Researcher: The target is an EthD domain-containing protein from Mycenaceae: MSHRTDRVRIVVLLKRKPTLSKEEFHKHWTETHGPLFSSLDVVKRNLLKYEQAHINDPVLQQIMQMIPGAPTADWDGMAIFEAESYAKVFEVFQSEEYSKVIIPDDEKFVDRANWQMLPFDLNTVVDK

The starting binder is a nanobody, numbered sequentially: QVQLVESGGGLVQAGGSLRLSCAASRSLKGLPIMGWYRQAPGKQRELVADILVLGVTNYADSVKGRFTIARDNAKNTAYLQMNSLKPEDTAVYYCNARGLFTTKDELWGQGTQVTVSS

A model of the two together, with the target as the first chain:
């Protein structure tokens, strides 16, 4: 068995609301949503790690120029969750704290029609 | 038009048990969470327990160890087993079905009275 089994991981793929610039999306996620999410008691109890992967738009544009014609995903970010079990992650999303505090904030900056949720397992092949 | 049909409420002495059932009239696609809230006179409605279609459960601290929620996805039905009932559990219990990432799509039952006498 080469995949890590000590914790589970889910990524949520995010797109910004069409009315926001990329700068506005990244600023809100970093400065407002992130602190708000981490303030929840259920988050503090259940998550081992929460990371925001902000798409690096200048580097993405350079990559698109190097590989013309390749299909591209048009995502603005990835929210990465780690916990002892999938149940611990879903307890966060199922909570009243999340529904009352986080969902209204999501509606300010996320295009909720397009997000996707992907559970995954890590296999660390190179580790420096 | 999905409807939630509740049953199982009533009057019971302290220390007794009741089992609530909530059946959806059809599939609950888009509403993966079923559960119960309760409201006593003069108090705000509060979550008692809920259960995700995948089986993840959540309980209010006041009922942990005494209440057990379960669901039968094939029957679109949730069950709340209430043991060791206390007078403080007296309330109207409302079945609820709701979305995971939205506050706008939800269904409520009509409510059933649970009364626990001392």

Modeller: All structures and binding outcomes here are predictions, not measurements.

Researcher: The first round is I33T with N58Y. Binder I33, in CDR1, rests against target Q94, which N58 in CDR2 only grazes. Does the pair hurt binding?

Modeller: Yes, predicted binding falls sharply, and no reliable pose emerges. Threonine may cover Q94 less well, though tyrosine could share the blame. The starting design remains the reference.

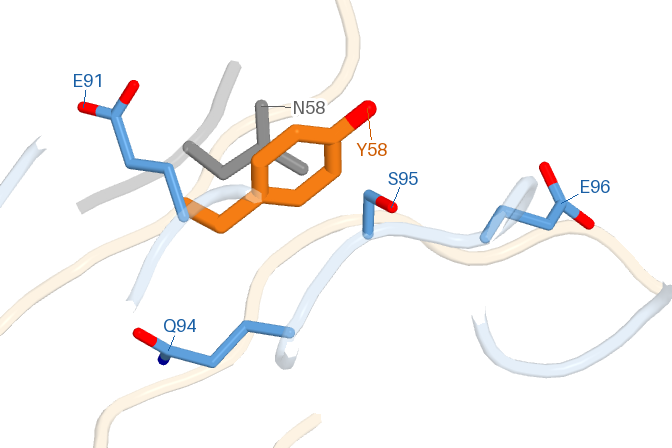
N58Y near target E91, Q94, S95 and E96, with the old side chain gray, the new one orange and target residues blue. These views use one predicted model apiece and draw its polar contacts as dashes; some don't hold up in repeat predictions, and the text doesn't count them.

Researcher: Binder L52 in CDR2 touches target F90. In CDR3, L100 meets target F90, F93 and Q94, while G99 has no lasting contact. Are L52M, G99S and L100F worth it?

Modeller: Not for binding; little difference is expected, so the reference stays. M52 adds target Q94, F100 keeps the same partners and S99 remains unengaged. This aromatic patch seems to accept other hydrophobic side chains.

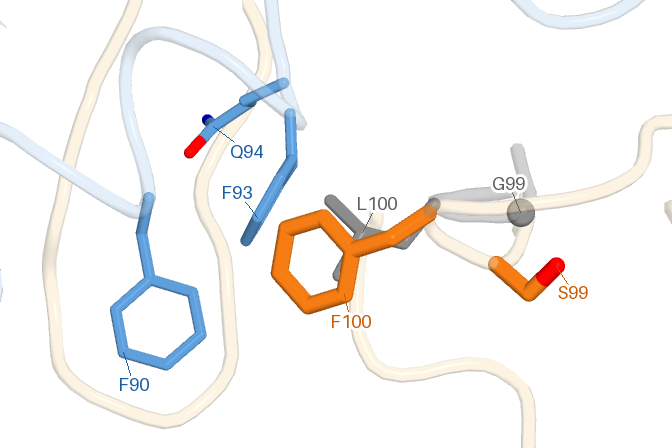
L100F and G99S with target F90, F93 and Q94.

Researcher: Binder D50 in CDR2 hydrogen-bonds to target Q94. F101 in CDR3 nestles against target F93, Y98, W115 and M117, its backbone bonding to R112. Should D50L with F101K increase affinity?

Modeller: No; a large decrease is expected, with no dependable pose. Leucine's side chain cannot hydrogen-bond, and lysine brings charge to a hydrophobic patch. Either could be costly.

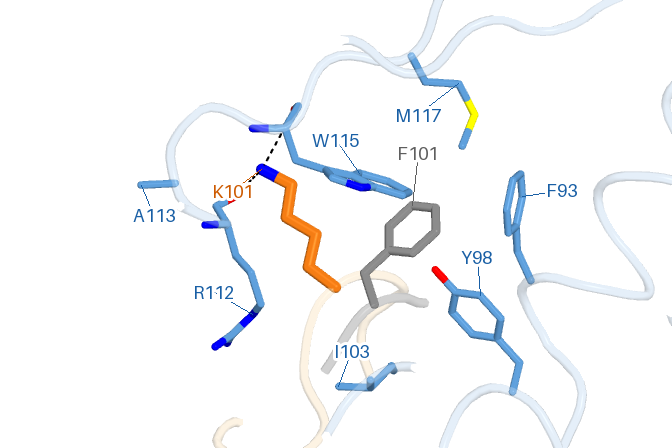
F101K among target F93, Y98, R112, W115 and M117.

Researcher: Next come R98S, T102S and K104R in CDR3. Binder R98 hydrogen-bonds to target Q94's backbone, T102 brushes target I103 and R112, and K104 skims target E107. Keep or drop?

Modeller: Drop it; modelled binding suffers badly and the placement is uncertain. Serine at 98 is probably too short to reach that backbone.

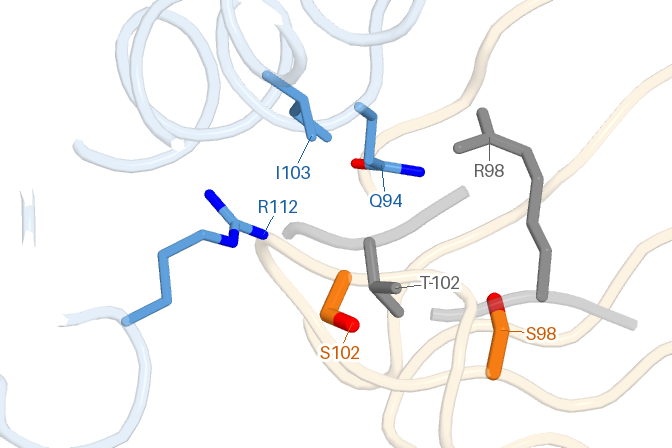
T102S and R98S with target Q94, I103 and R112.

Researcher: Classify the effect of T57N with R98N. Binder T57 in CDR2 lightly touches target E91 and Q94, and R98 makes that backbone bond.

Modeller: Greatly decreased binding is predicted, without a settled pose. Asparagine can donate hydrogen bonds but probably lacks the reach.

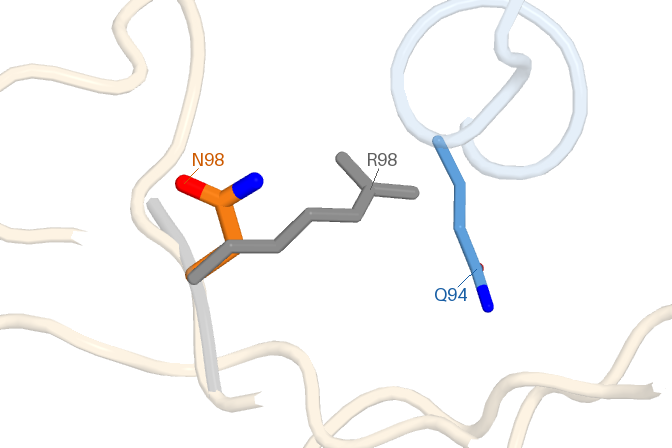
R98N near target Q94, overlaid on the reference pose.

Researcher: Do I33L, I51F and L52M push affinity up or down? Binder I33 leans on target Q94, I51 in CDR2 hardly reaches it, and L52 contacts target F90.

Modeller: Down, in the prediction, with no trustworthy pose. All three stay hydrophobic, so shape may be the problem. M52 was tolerated earlier, which casts more suspicion on the other two.

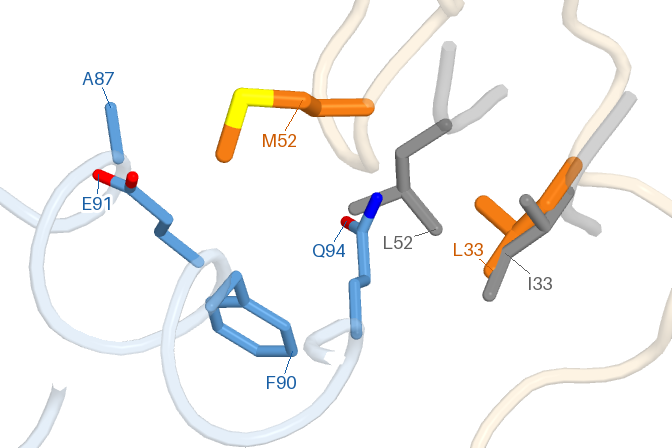
L52M and I33L with target A87, F90, E91 and Q94.

Researcher: Does I33N with N58S hurt binding? Both binder positions touch target Q94, I33 closely and N58 faintly.

Modeller: Yes, a steep loss is computed, and the pose is unresolved. As with threonine, a polar residue at 33 may replace isoleucine's nonpolar surface poorly.

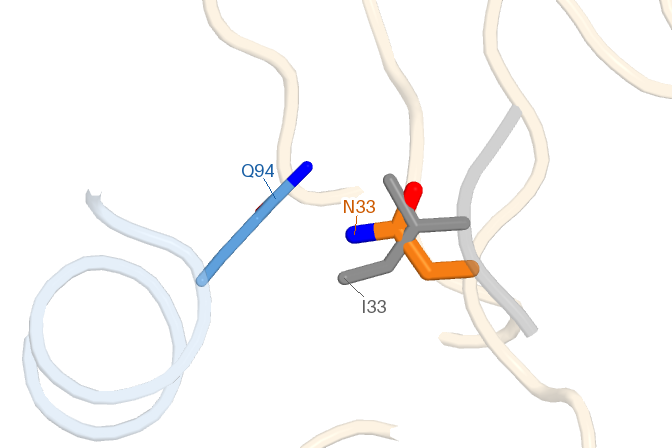
I33N beside target Q94.

Researcher: Are R98K, L100Y and T103D worthwhile? In CDR3, R98 bonds to target Q94's backbone, L100 covers target F90, F93 and Q94, and T103 meets target I103.

Modeller: Probably not; binding is predicted to plunge, with no clear pose. Lysine keeps the charge but lacks arginine's bonding geometry, while the other changes add polarity near hydrophobic residues. Any could contribute.

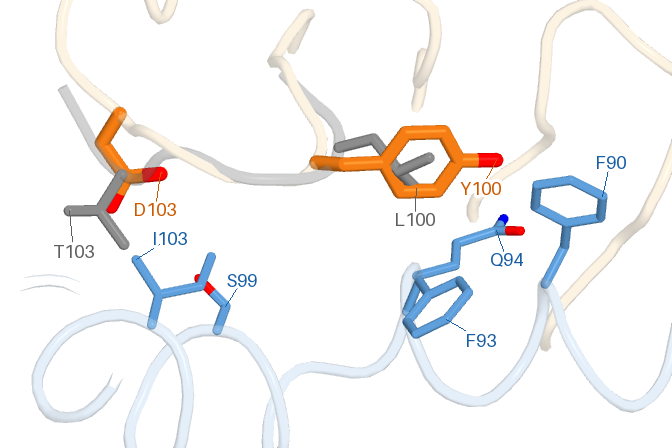
L100Y and T103D overlaid on the reference pose, near target F90, F93, Q94 and I103.

Researcher: Are L52I, L100I and F101H expected to raise affinity? Both binder leucines touch target F90, and F101 occupies the patch around target W115.

Modeller: No; a decrease is expected, and the new contacts are uncertain. Histidine may be too polar there, or the isoleucines' branching may fit poorly.

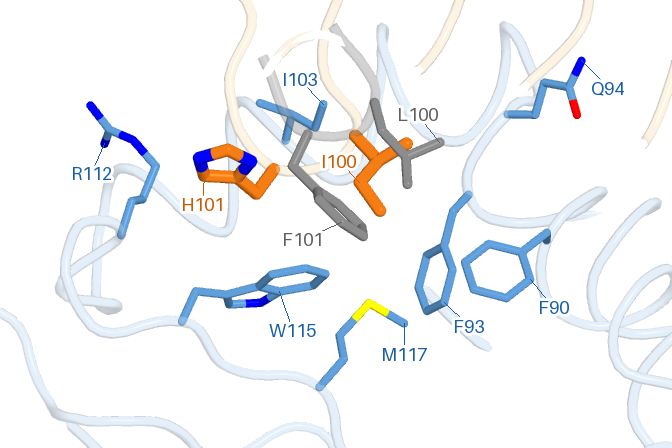
F101H and L100I with target F90, F93, W115 and M117.

Researcher: Would you keep L52I, T57I and R98E? Binder L52 meets target F90, T57 grazes target E91 and Q94, and R98 bonds to Q94's backbone.

Modeller: Drop them; predicted binding is much weaker, with no convincing pose. Glutamate cannot donate a hydrogen bond to a backbone carbonyl, which plausibly contributes.

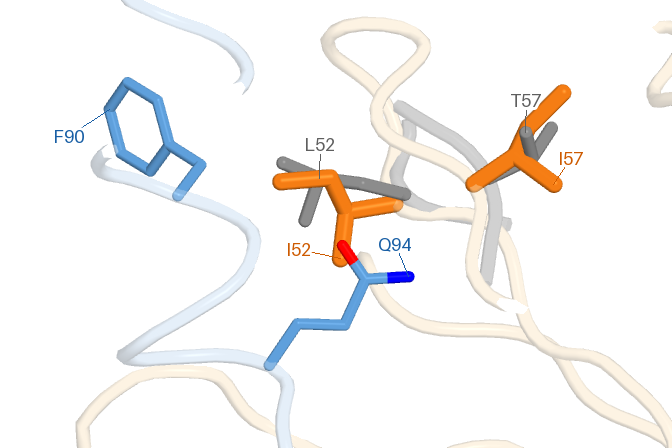
L52I and T57I overlaid on the reference pose, beside target F90 and Q94.

Researcher: How would you classify D50N with K104H? Binder D50 lies against target Q94 and hydrogen-bonds to it, while K104 scarcely reaches target E107.

Modeller: A large increase in predicted binding, making this the new reference. N50 bonds to both the side chain and backbone of target Q94, while H104 only brushes target R112. Binder R98 gains a bond to target F93's backbone, and T102 gains one to R112. Binder L100 loses F93, and F101 loses its backbone bond to R112.

Asparagine's amide both donates and accepts hydrogen bonds, whereas charged aspartate only accepts. That makes D50N a plausible explanation, although the two changes are not separated.

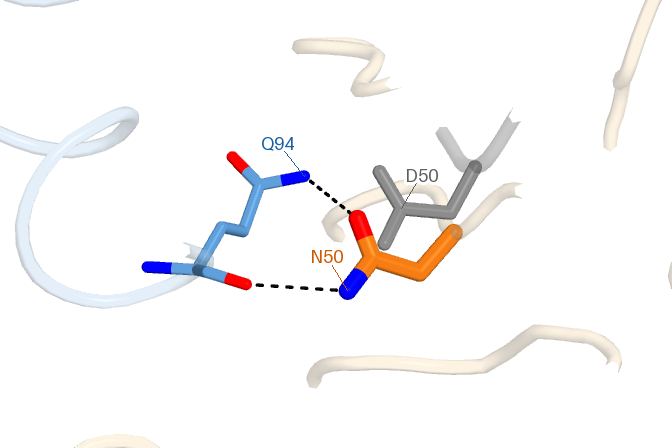
D50N beside target Q94.

Researcher: From that reference, which way do L54N, F101S and T103E move affinity? Binder L54 in CDR2 touches target F90, F101 meets target V12, F93, Y98, W115 and M117, and T103 now only skims target I103.

Modeller: Far down, by prediction, leaving no reliable pose. Putting polar or charged groups against three hydrophobic spots probably sacrifices too much packing.

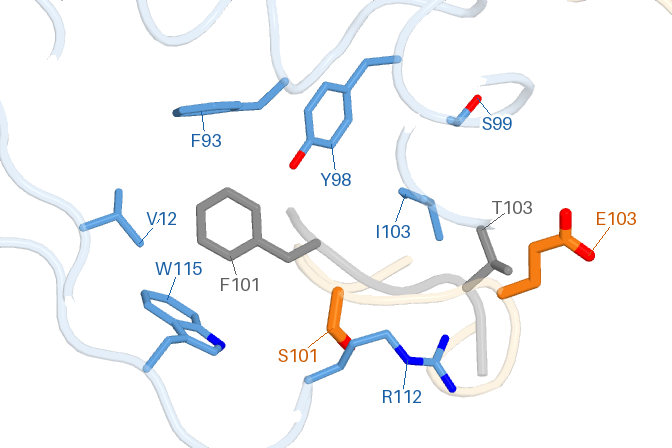
F101S and T103E overlaid on the reference pose, near target V12, F93, Y98, I103 and W115.

Researcher: Do I33T, L52Q and H104N hurt? Binder I33 rests on target Q94, L52 on target F90, and H104 grazes target R112.

Modeller: Yes, modelled binding drops heavily and the binder cannot be placed with confidence. Losing nonpolar cover over Q94 and F90 is a likely cause.

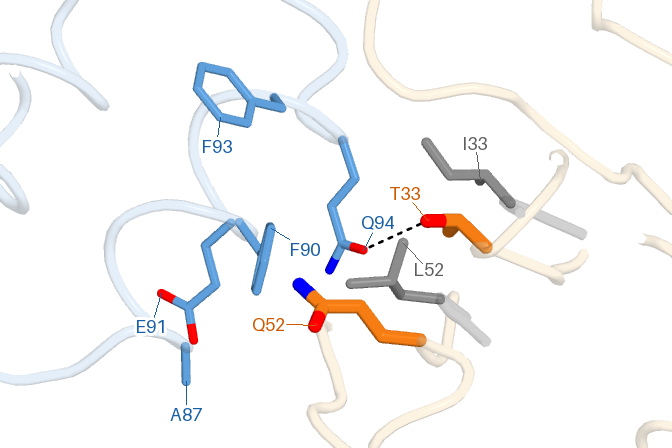
L52Q and I33T with target A87, F90, F93 and Q94.

Researcher: What about T57Y with F101V? Binder T57 just reaches target Q94, and F101 fills the hydrophobic patch. Worth it?

Modeller: Probably not; binding is predicted to fall. Y57 remains peripheral. V101 keeps target F93 and W115 and regains the backbone bond to R112, but loses V12, Y98 and M117. Binder L100 picks up F93 and M117, while T102 loses its R112 bond. Valine may be too short to span the patch.

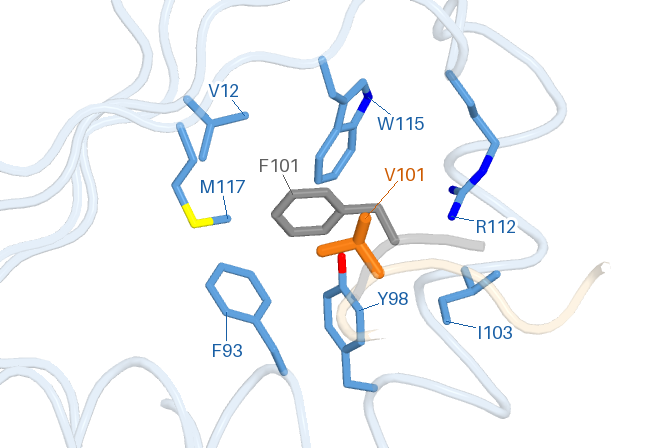
F101V among target V12, F93, Y98, R112, W115 and M117.

Researcher: Should I33V with V56R increase affinity? Binder I33 contacts target Q94. V56 in CDR2 touches target A87 and Q94, bonding to the latter through its own backbone.

Modeller: No; a large decrease is expected. R56 keeps that bond and forms a salt bridge with target E91, but V33 has no stable contact. Binder L52 and N58 settle against Q94, and R98 against target S99, while L52 and L54 both leave target F90. The salt bridge apparently cannot repay the lost packing.

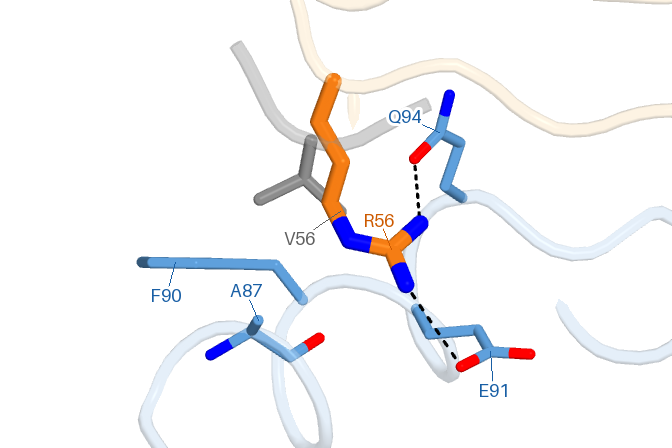
V56R with target A87, F90, E91 and Q94.

Researcher: Keep or drop I33P with N50R? Binder I33 lies against target Q94, and N50 bonds to its side chain and backbone.

Modeller: Drop it; computed binding suffers greatly, with no credible pose. Arginine may crowd Q94, and proline may distort CDR1.

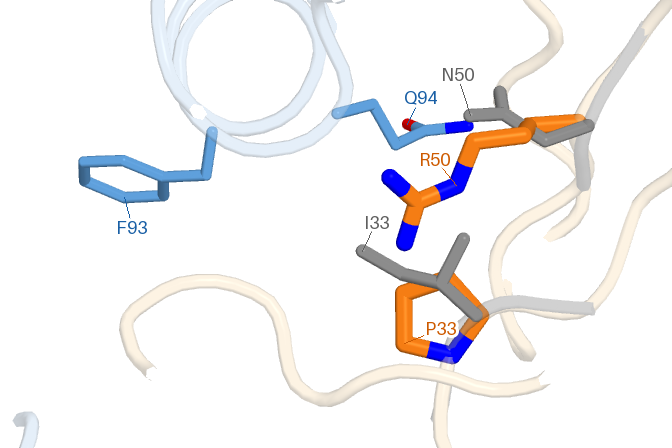
N50R and I33P overlaid on the reference pose, near target F93 and Q94.

Researcher: Classify L54I, N58H and F101L together. Binder L54 contacts target F90, N58 brushes target Q94 and S95, and F101 meets target V12, F93, Y98, W115 and M117.

Modeller: Predicted binding is increased, and this becomes the reference. I54 retains F90. H58 hydrogen-bonds to target E91 and lies against E91, Q94 and S95. L101 keeps all of phenylalanine's partners except V12. Binder L52 adds Q94 and L100 regains F93. In the framework, L47 gains a backbone bond to target E96, while Y37 loses its bond and packing there.

Histidine may extend the polar interface while leucine preserves the hydrophobic one, but no single change can be credited.

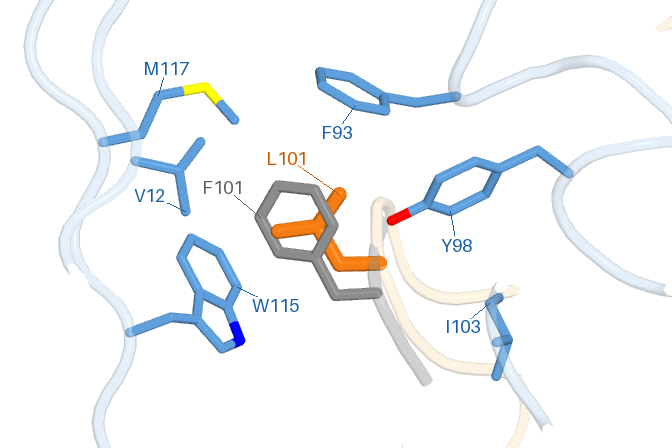
F101L among target V12, F93, Y98, W115 and M117.

Researcher: In your view, does N50K with L101E send affinity up or down? Binder N50 bonds to target Q94, and L101 sits against target F93, Y98, W115 and M117.

Modeller: Sharply down, the prediction suggests, with no dependable pose. Lysine cannot reproduce the amide's bonding, and burying glutamate among hydrophobic residues is probably costly.

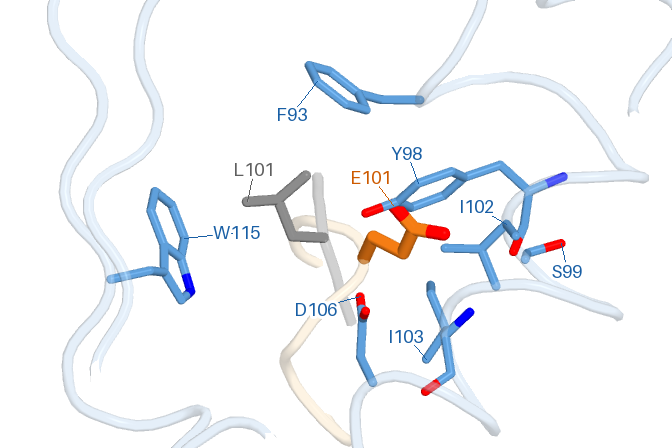
L101E overlaid on the reference pose, near target F93, Y98, D106 and W115.

Researcher: Which design comes out best overall?

Modeller: The one carrying D50N, L54I, N58H, F101L and K104H. Its predicted binding is far better than the starting design's, with moderate confidence in the interface: QVQLVESGGGLVQAGGSLRLSCAASRSLKGLPIMGWYRQAPGKQRELVANILVIGVTHYADSVKGRFTIARDNAKNTAYLQMNSLKPEDTAVYYCNARGLLTTHDELWGQGTQVTVSS

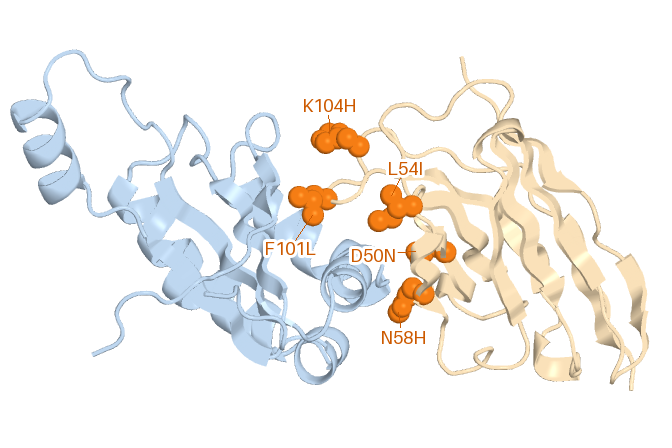
The final complex, with the target pale blue, the binder pale orange and side chains that differ from the start as orange spheres.

Researcher: What does this target want from a binder?

Modeller: The predictions favor surrounding target Q94 with binder isoleucine at 33, asparagine at 50, the backbone of 56, and arginine at 98, which reaches the target backbone at F93 and Q94. At the edges, binder H58 bonds to target E91, T102 to target R112, and L47's backbone to target E96.

They also favor hydrophobic side chains at binder 52 and 54 against target F90, and at 100 and 101 against the patch formed by target F93, Y98, W115 and M117. Leucine or phenylalanine appears to suit 101.

They disfavor designs that replace binder I33 or R98, put leucine or a long basic residue at 50, or make 101 small, polar or charged. Every round combines changes, so these preferences for individual positions remain inferences.